The target is TsaE, a bacterial protein that helps make the tRNA modification threonylcarbamoyladenosine. Its site combines an early strand and helix with the C-terminal helix and tail, offering both hydrophobic and charged side chains.

Target sequence: MRMELHVKMHSYSAEETFEAGRVVAKGLFPGSVVAFRGDLGAGKTCCAQGIAVGLGVKERSQITSPTFTLIQEYQGRLPIYHFDVYRLTCEEEIYDLGYEEYFYGKGVTLVEWAERIEAILPRDCLEITLQIEKDQSRTLRFYSCNEQYRRVLTFMNAEHV

Starting design, a helical minibinder of 63 residues: SIEELEEEKEEVMDEMMEDFKEDRRELRRQGASLLELLRYAADFIDEYDEQEEAFERRLRRLR

A model of the two together, with the target as the first chain:
């Protein structure tokens, strides 16, 4: 009997959201897929920027959401495949892109608006949900069933578990 | 011996983990912000990984 891997945080600034991404990047490995969920403006791109910088991308400003191009690639200590599927009109577009080479390859894949492609996400991906609260703070939730994330999530646990 | 080094690694890594947990509790008692807790965690992860790798290098020389 065991608990699922999950961590909850309350972020009161873009800097805190960015730093959560930077720290979680230390636990990513070849083939990691990070699925972001949350409304427009919740901080998905900010957290994705944190991850990319945490993987060694030198300029935060280079990391922008590829809303119109679907995918953008960066290079850190691992290749980084940054998807934004907000404008996806049908799942065939992502199949035509050959998503499997990214999701099951040797890099780290970051997926914004991941709920739009739920059926093809790896079941053991790292899920990051960002919820905007009434006071404009964010609740960040990190979930995975993959035991490889346990160590980094344990270190990140800012709240009692 | 390999066995002695493996035991040493386990003891050191466990002590580091317990020290981290204690430090985190103290930071929380002091009212540390999420940013402070995350930055402490980031520094600890780097230190933990460096120590683990140092043990692994020593083990590889014996194996």
């Amino acid at each position: 009997m065991r608990m699922e891997l999950h961590v909850k945080m309350h972020s009161y600034s873009a800097e805190e959201t960015f730093e959560a991404g930077r720290v979680v990047a230390k636990g990513l490995f070849p083939g990691s897929v990070v699925a972001f969920r949350g409304d427009l403006g919740a901080g998905k791109t900010c957290c994705a920027q944190g991850i990319a910088v945490g993987l060694g991308v030198k300029e935060r400003s280079q990391i922008t959401s590829p809303t119109f191009t679907l995918i953008q690639e960066y290079q850190g200590r691992l290749p980084i495949y940054h998807f934004d599927v907000y404008r996806l009109t049908c799942e065939e577009e992502i199949y035509d892109l050959g998503y499997e080479e990214y999701f099951y390859g040797k890099g780290v894949t970051l997926v914004e608006w991941a709920e739009r492609i739920e059926a093809i996400l790896p079941r053991d991906c790292l899920e990051i949900t960002l919820q905007i609260e009434k006071d404009q703070s964010r609740t960040l939730r990190f979930y995975s069933c993959n035991e490889q994330y346990r160590r980094v999530l344990t270190f990140m646990n800012a709240e009692h578990v | 011996s390999i066995e002695e080094l493996e035991e040493e690694k386990e003891e050191v890594m466990d002590e580091m983990m317990e020290d981290f947990k204690e430090d985190r509790r103290e930071l929380r008692r002091q009212g540390a912000s999420l940013l402070e807790l995350l930055r402490y965690a980031a520094d600890f992860i780097d230190e933990y990984d460096e120590q683990e790798e140092a043990f692994e290098r020593r083990l590889r020389r014996l194996r």

None of these binders has been made or tested, so all structures and outcomes are computed. Substitutions are always in the binder, and each mutant is built on and compared with the baseline, the best design so far.

## Mutant 1

In binder helix 2, L35 touches target E15, E16 and E19, while L38 rests against target M9, E19, A20 and V23. Is L35V with L38A beneficial, detrimental or neutral?

Prediction: Strongly detrimental. No reliable bound arrangement emerges. The smaller side chains probably leave this surface poorly filled.

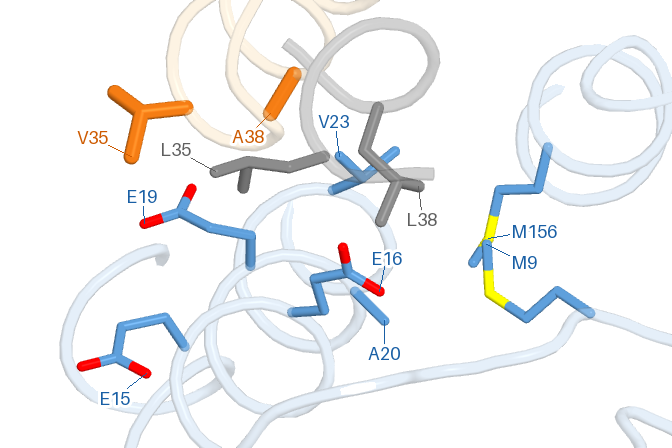
L38A and L35V near target M9, E16, E19 and V23, with old side chains gray, new ones orange and target residues blue. These views use one predicted model apiece and draw its polar contacts as dashes; only those that persist from model to model count as bonds in the text.

## Mutant 2

Binder L35 also hydrogen-bonds through its backbone to target E16, and A42 grazes target R22, V23 and K26. Does L35K with A42P at least match the baseline?

Prediction: No, it falls far short. The binder cannot be placed with confidence. Proline may disrupt helix 2, though lysine could contribute.

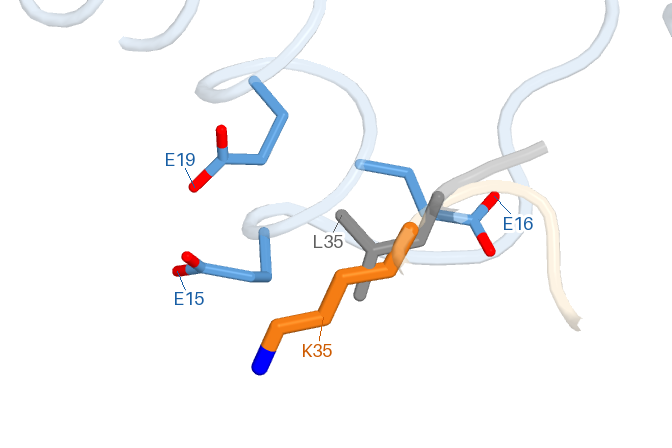
L35K beside target E15, E16 and E19.

## Mutant 3

Along binder helix 2, L35 meets the target's glutamates, I45 contacts target K26 and F155, and D49 forms a salt bridge with target R151. Which way, if any, do L35R, I45M and D49E move binding?

Prediction: Downward. M45 adds target V23, but E49 loses the bridge, R35 leaves target E19, and binder R39 loses target E15 and E19. Neighboring arginines may repel each other.

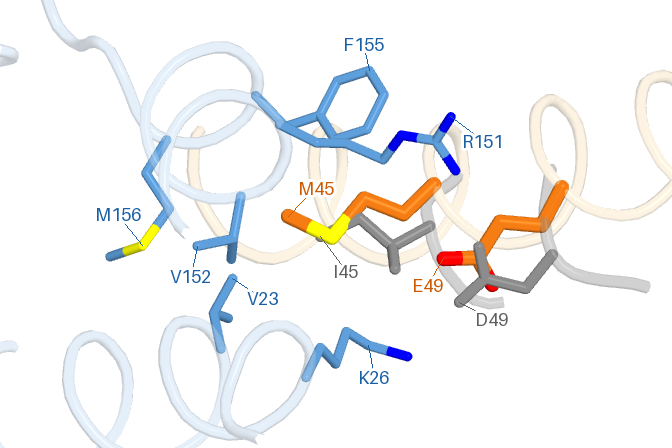
I45M and D49E near target V23, K26, R151 and F155.

## Mutant 4

R28 in binder helix 1 touches target A158 and E159, hydrogen-bonding to the former's backbone, while D49 pairs with target R151. Is R28E with D49E helpful, harmful or neutral?

Prediction: Neutral, so the baseline stays. E28 only brushes target E159, and E49 target K26 and R151. The lost polar links appear dispensable, perhaps because water replaces them.

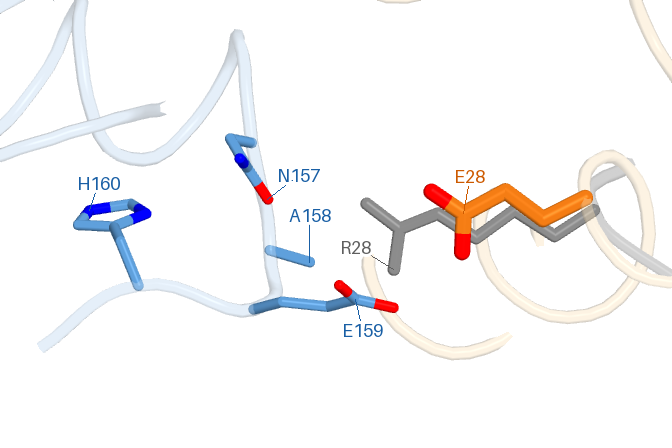
R28E beside target N157, A158 and E159.

## Mutant 5

K21 in binder helix 1 has no lasting target contact, and A42 skims target R22, V23 and K26. Is K21L with A42G at least as good as the baseline?

Prediction: Yes, it surpasses it, and both substitutions carry forward. L21 still lacks a steady partner and G42 only grazes target V23 and K26, so the contacts do not explain the gain.

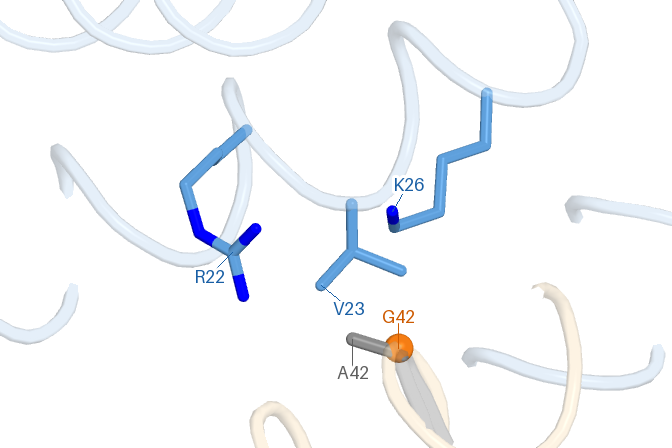
A42G beside target R22, V23 and K26.

## Mutant 6

Binder L34 lies against target M9, S11 and E16, and L38 now touches target M156 alongside its earlier partners. In what direction, if any, do L34M and L38M shift binding?

Prediction: Sharply downward. M34 keeps its partners, but M38 loses target V23 and binder L35 stops packing against target E16, although binder R25 gains target V161. Flexible methionine may fit less snugly than branched leucine.

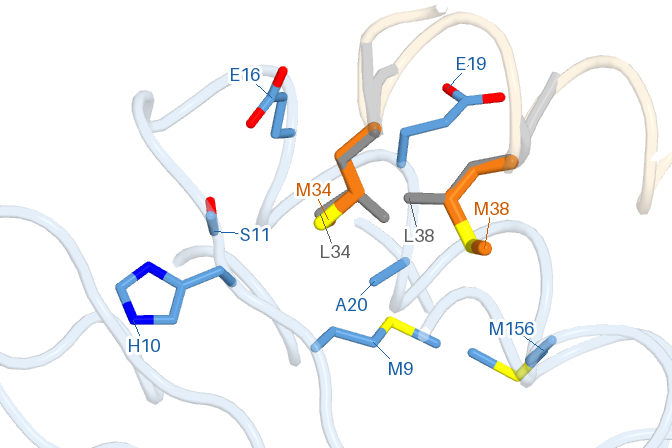
L38M and L34M near target M9, S11, A20 and M156.

## Mutant 7

Binder L34 reaches the target's strand at M9 and S11, while L35 covers the nearby glutamates. Which label suits L34K with L35Y: beneficial, detrimental or neutral?

Prediction: Detrimental, by a wide margin. No convincing complex forms. A charge against target M9 may be costly, but tyrosine's effect cannot be separated.

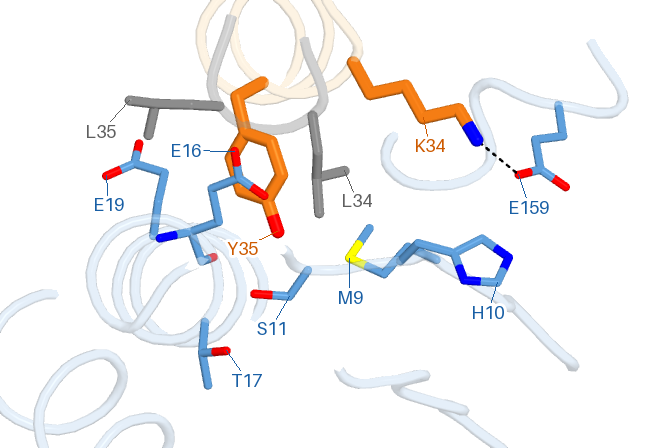
L35Y and L34K near target M9, S11, E16 and E19.

## Mutant 8

Binder R24 hydrogen-bonds to the target backbone at T154, F155 and N157. Binder L35 and R39 both touch target E19, and R39 bridges to target E15. Does a mutant with R24A, L35V and R39Q reach the baseline's level?

Prediction: No, it falls well below. A24 loses those hydrogen bonds, Q39 loses the bridge, and V35 loses target E19 and its bond to E16. Binder L34 also leaves the target strand, suggesting widespread loosening.

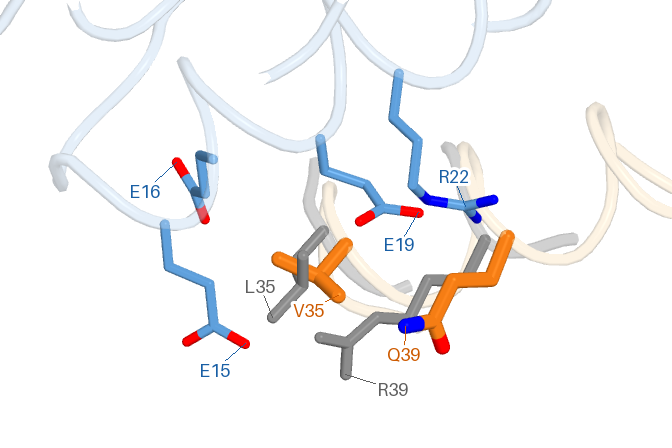
L35V and R39Q beside target E15, E16 and E19.

## Mutant 9

Binder L35 lies on the target's glutamates, I45 meets target K26 and F155, and E52 pairs with target R151. Where, if anywhere, do L35F, I45L and E52T take binding?

Prediction: It stays about level, and the baseline is kept. F35 preserves leucine's contacts, L45 adds target R151 and V152, and binder R39 switches its bridge to target E19. Extra packing may offset the salt bridge that T52 cannot make.

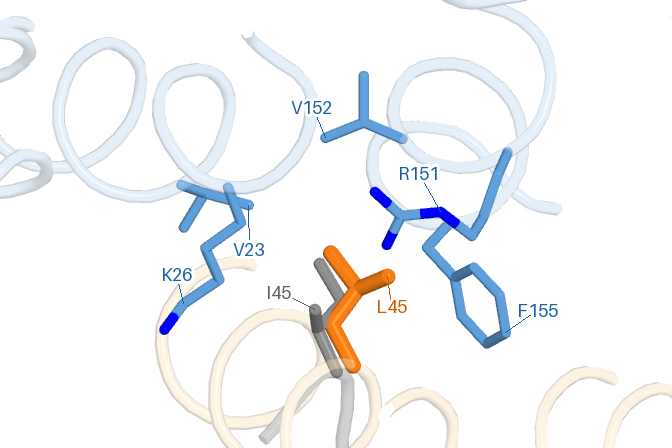
I45L among target K26, R151, V152 and F155.

## Mutant 10

Binder L34 and L35 both contact target E16, while A41 just reaches target F155. Are L34M, L35M and A41W together beneficial, detrimental or neutral?

Prediction: Highly detrimental. The binder's position becomes uncertain. Tryptophan may crowd the interface, and the methionines may fit poorly too.

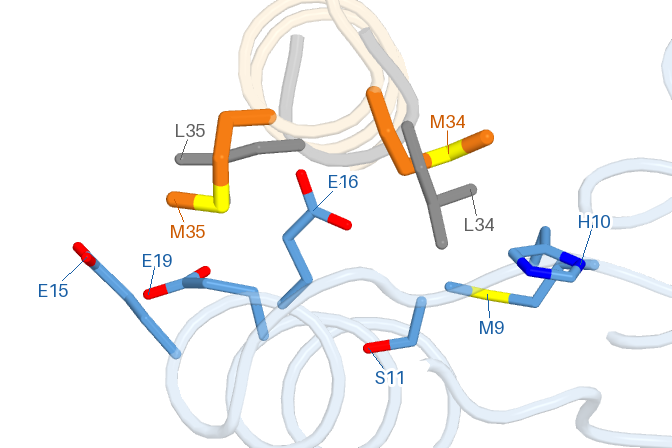
L35M and L34M near target M9, S11, E16 and E19.

## Mutant 11

Binder R28 bonds to the target backbone at N157 and A158, L38 nestles by target A20 and V23, and E52 bridges to target R151. Do R28K, L38Y and E52R give a binder at least as good as the baseline?

Prediction: No, a much poorer one. Y38 keeps only target M9 and bonds to the backbone of target H10, apparently too large for leucine's place. K28 loses the backbone bonds, and R52 puts positive charge near target R151.

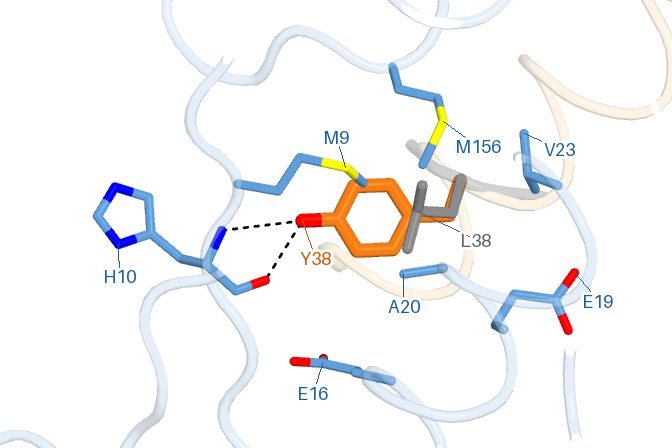
L38Y near target M9, H10, A20 and V23.

## Mutant 12

Binder R28 holds the target's tail, L38 sits among target M9, A20 and V23, and D46 pairs with target K26. How, if at all, does binding move with R28E, L38F and D46M?

Prediction: Steeply downward, with no dependable placement. Since R28E is tolerated in mutant 4, the bulky ring or the removed salt bridge is the likelier cause.

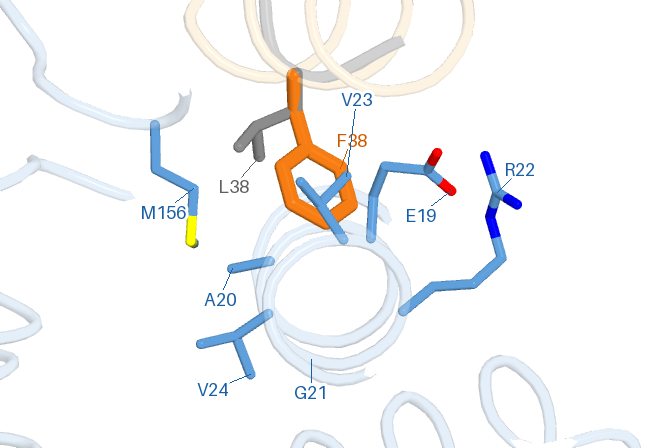
L38F, overlaid on the baseline pose, near target E19, A20, V23 and M156.

## Mutant 13

Binder L38 occupies the hydrophobic patch around target A20, and Y48 leans on target R151. Is L38K with Y48Q a gain, a loss or neutral?

Prediction: A large loss. No trustworthy complex results. Burying lysine's charge is probably expensive, and losing the tyrosine ring may add to the cost.

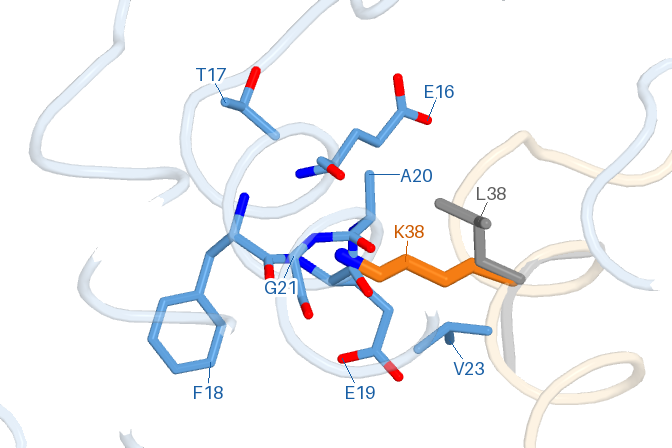
L38K, overlaid on the baseline pose, near target E16, E19, A20 and V23.

## Mutant 14

Binder R25 has no steady partner, L35 covers the target's glutamates, and G42 brushes target V23 and K26. Can a mutant with R25I, L35A and G42P equal or beat the baseline?

Prediction: No, it trails far behind, without a clear binding mode. As in mutant 2, proline may distort the helix, but both mutants also give up L35.

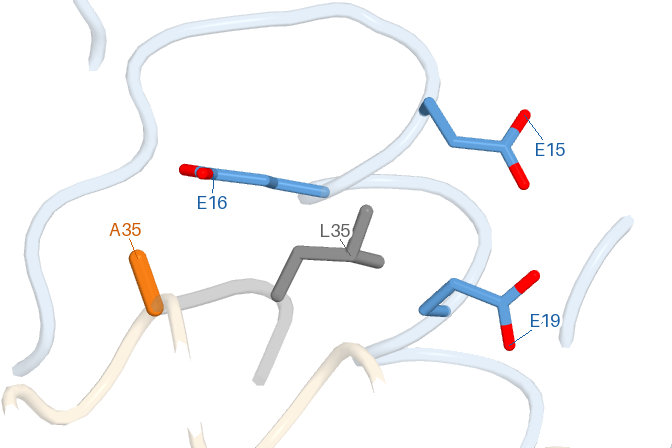
L35A beside target E15, E16 and E19.

## Mutant 15

Binder R28 hydrogen-bonds to target N157 and A158, and R39 bridges to target E15. In which direction, if any, do R28M and R39K push binding?

Prediction: Neither way appreciably, so the baseline stands. M28 rests on target A158 without hydrogen bonds, while K39 bridges to target E19 near the like charge of target R22. One salt bridge seems to replace another.

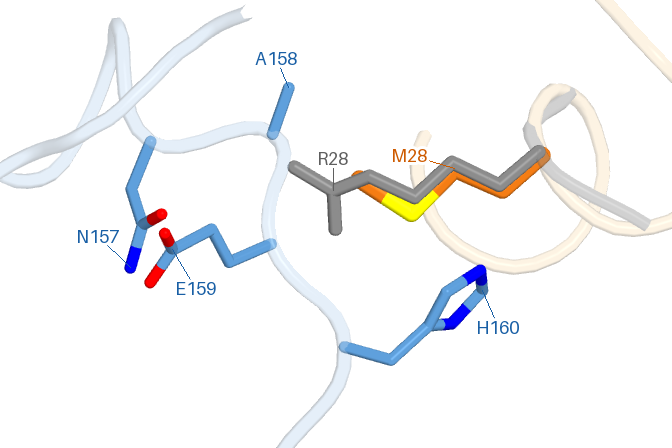
R28M beside target N157, A158 and E159.

## Mutant 16

Binder R28 contacts the target's tail, and L38 fits against target M9, A20, V23 and M156. Is R28K with L38R beneficial, detrimental or neutral?

Prediction: Severely detrimental. The bound arrangement is unresolved. Position 28 accepts less conservative changes in other mutants, which points to arginine's size and charge at 38.

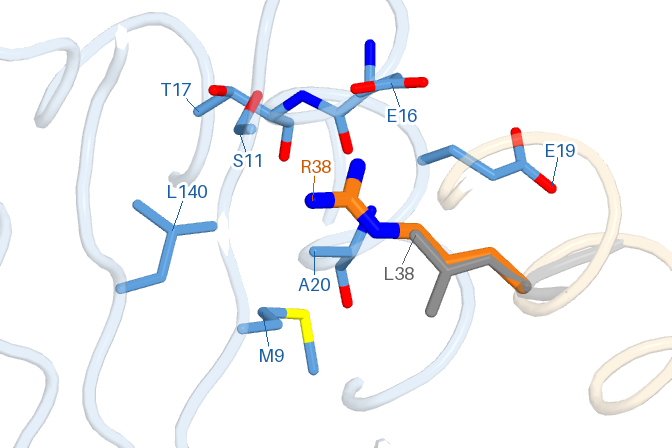
L38R, overlaid on the baseline pose, near target M9, E16, E19 and A20.

## Mutant 17

Binder F20 and I45 both press on target F155, while S33, in the binder's loop, grazes target E16. With the baseline as the bar, do F20L, S33N and I45E clear it?

Prediction: No, they miss it widely. No credible pose appears. Position 45 keeps its packing with methionine or leucine, so a charge beside target F155 is a plausible culprit, though not an isolated one.

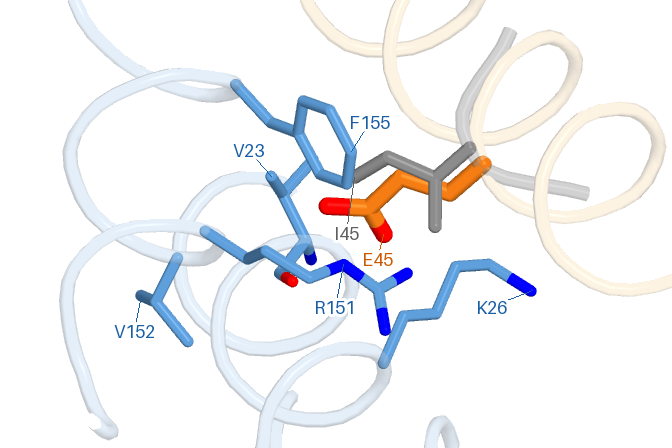
I45E among target V23, K26, V152 and F155.

## Mutant 18

The binder's own E15 has no regular target contact, R24 bonds to the backbone of target T154, F155 and N157, and F44 touches target F155. Which way, if any, do E15R, R24L and F44L move binding?

Prediction: Upward, and all three join the baseline. L24 and L44 pack against target F155, binder L21 gains target T154 and F155, and binder R25 reaches target V161. R15 has no steady partner, and binder E52 loses its bridge. Closer hydrophobic enclosure of F155 may outweigh the lost polar bonds, though no single substitution can be credited.

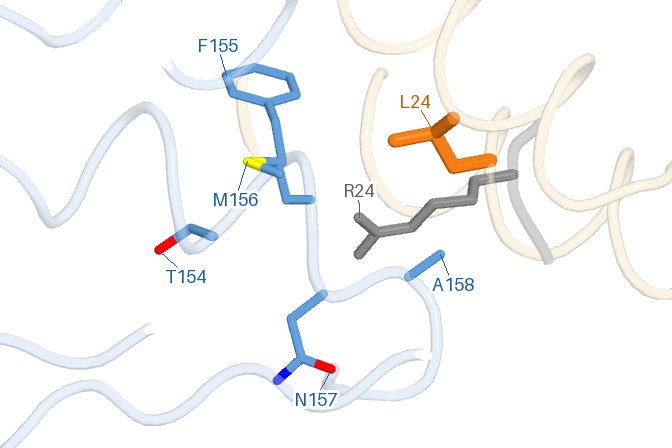
R24L beside target T154, F155 and N157.

## Mutant 19

Neither E7 in binder helix 1 nor Q51 in helix 2 contacts the target consistently. Is E7R with Q51M favorable, unfavorable or neutral?

Prediction: Neutral, and neither is kept. R7 and M51 likewise have no lasting contact, which probably explains why little changes.

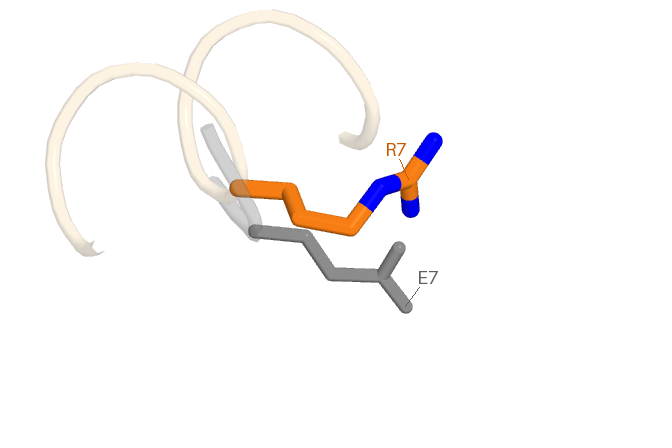
E7R, with no target residue near enough to be drawn.

## What the target favors

The design predicted to bind best carries E15R, K21L, R24L, A42G and F44L, from mutants 5 and 18.

Final sequence: SIEELEEEKEEVMDRMMEDFLEDLRELRRQGASLLELLRYAGDLIDEYDEQEEAFERRLRRLR

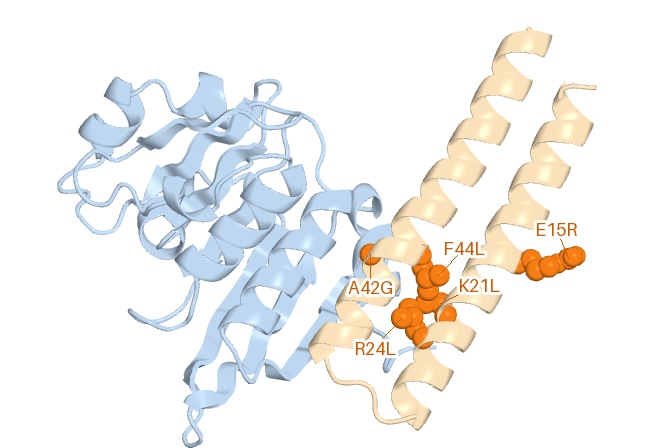
The final complex, with the target pale blue, the binder pale orange and side chains that differ from the start as orange spheres.

The predictions favor two hydrophobic anchors, although each position's role is inferred from combined substitutions. In the first, binder L34, L35 and L38 cover the target's early strand and helix. Every mutant replacing L34 or L38 is predicted to bind far worse, even with methionine. Position 35 seems to need enough nonpolar bulk to span target E15, E16 and E19, as leucine and phenylalanine do.

The second anchor surrounds target F155 with binder M17, F20, L21, L24, L44, I45 and Y48, and here the predictions favor nonpolar packing, even at the expense of hydrogen bonds to the target backbone. Around the anchors, binder R39, D46 and D49 pair with target E15, K26 and R151, respectively. Positions 28, 49 and 52 tolerate some change, and 39 accepts lysine.

The predictions argue against shrinking, enlarging or charging position 38, adding charge at 34 or 45, and placing tryptophan at 41 or proline at 42, where the best design keeps alanine and glycine.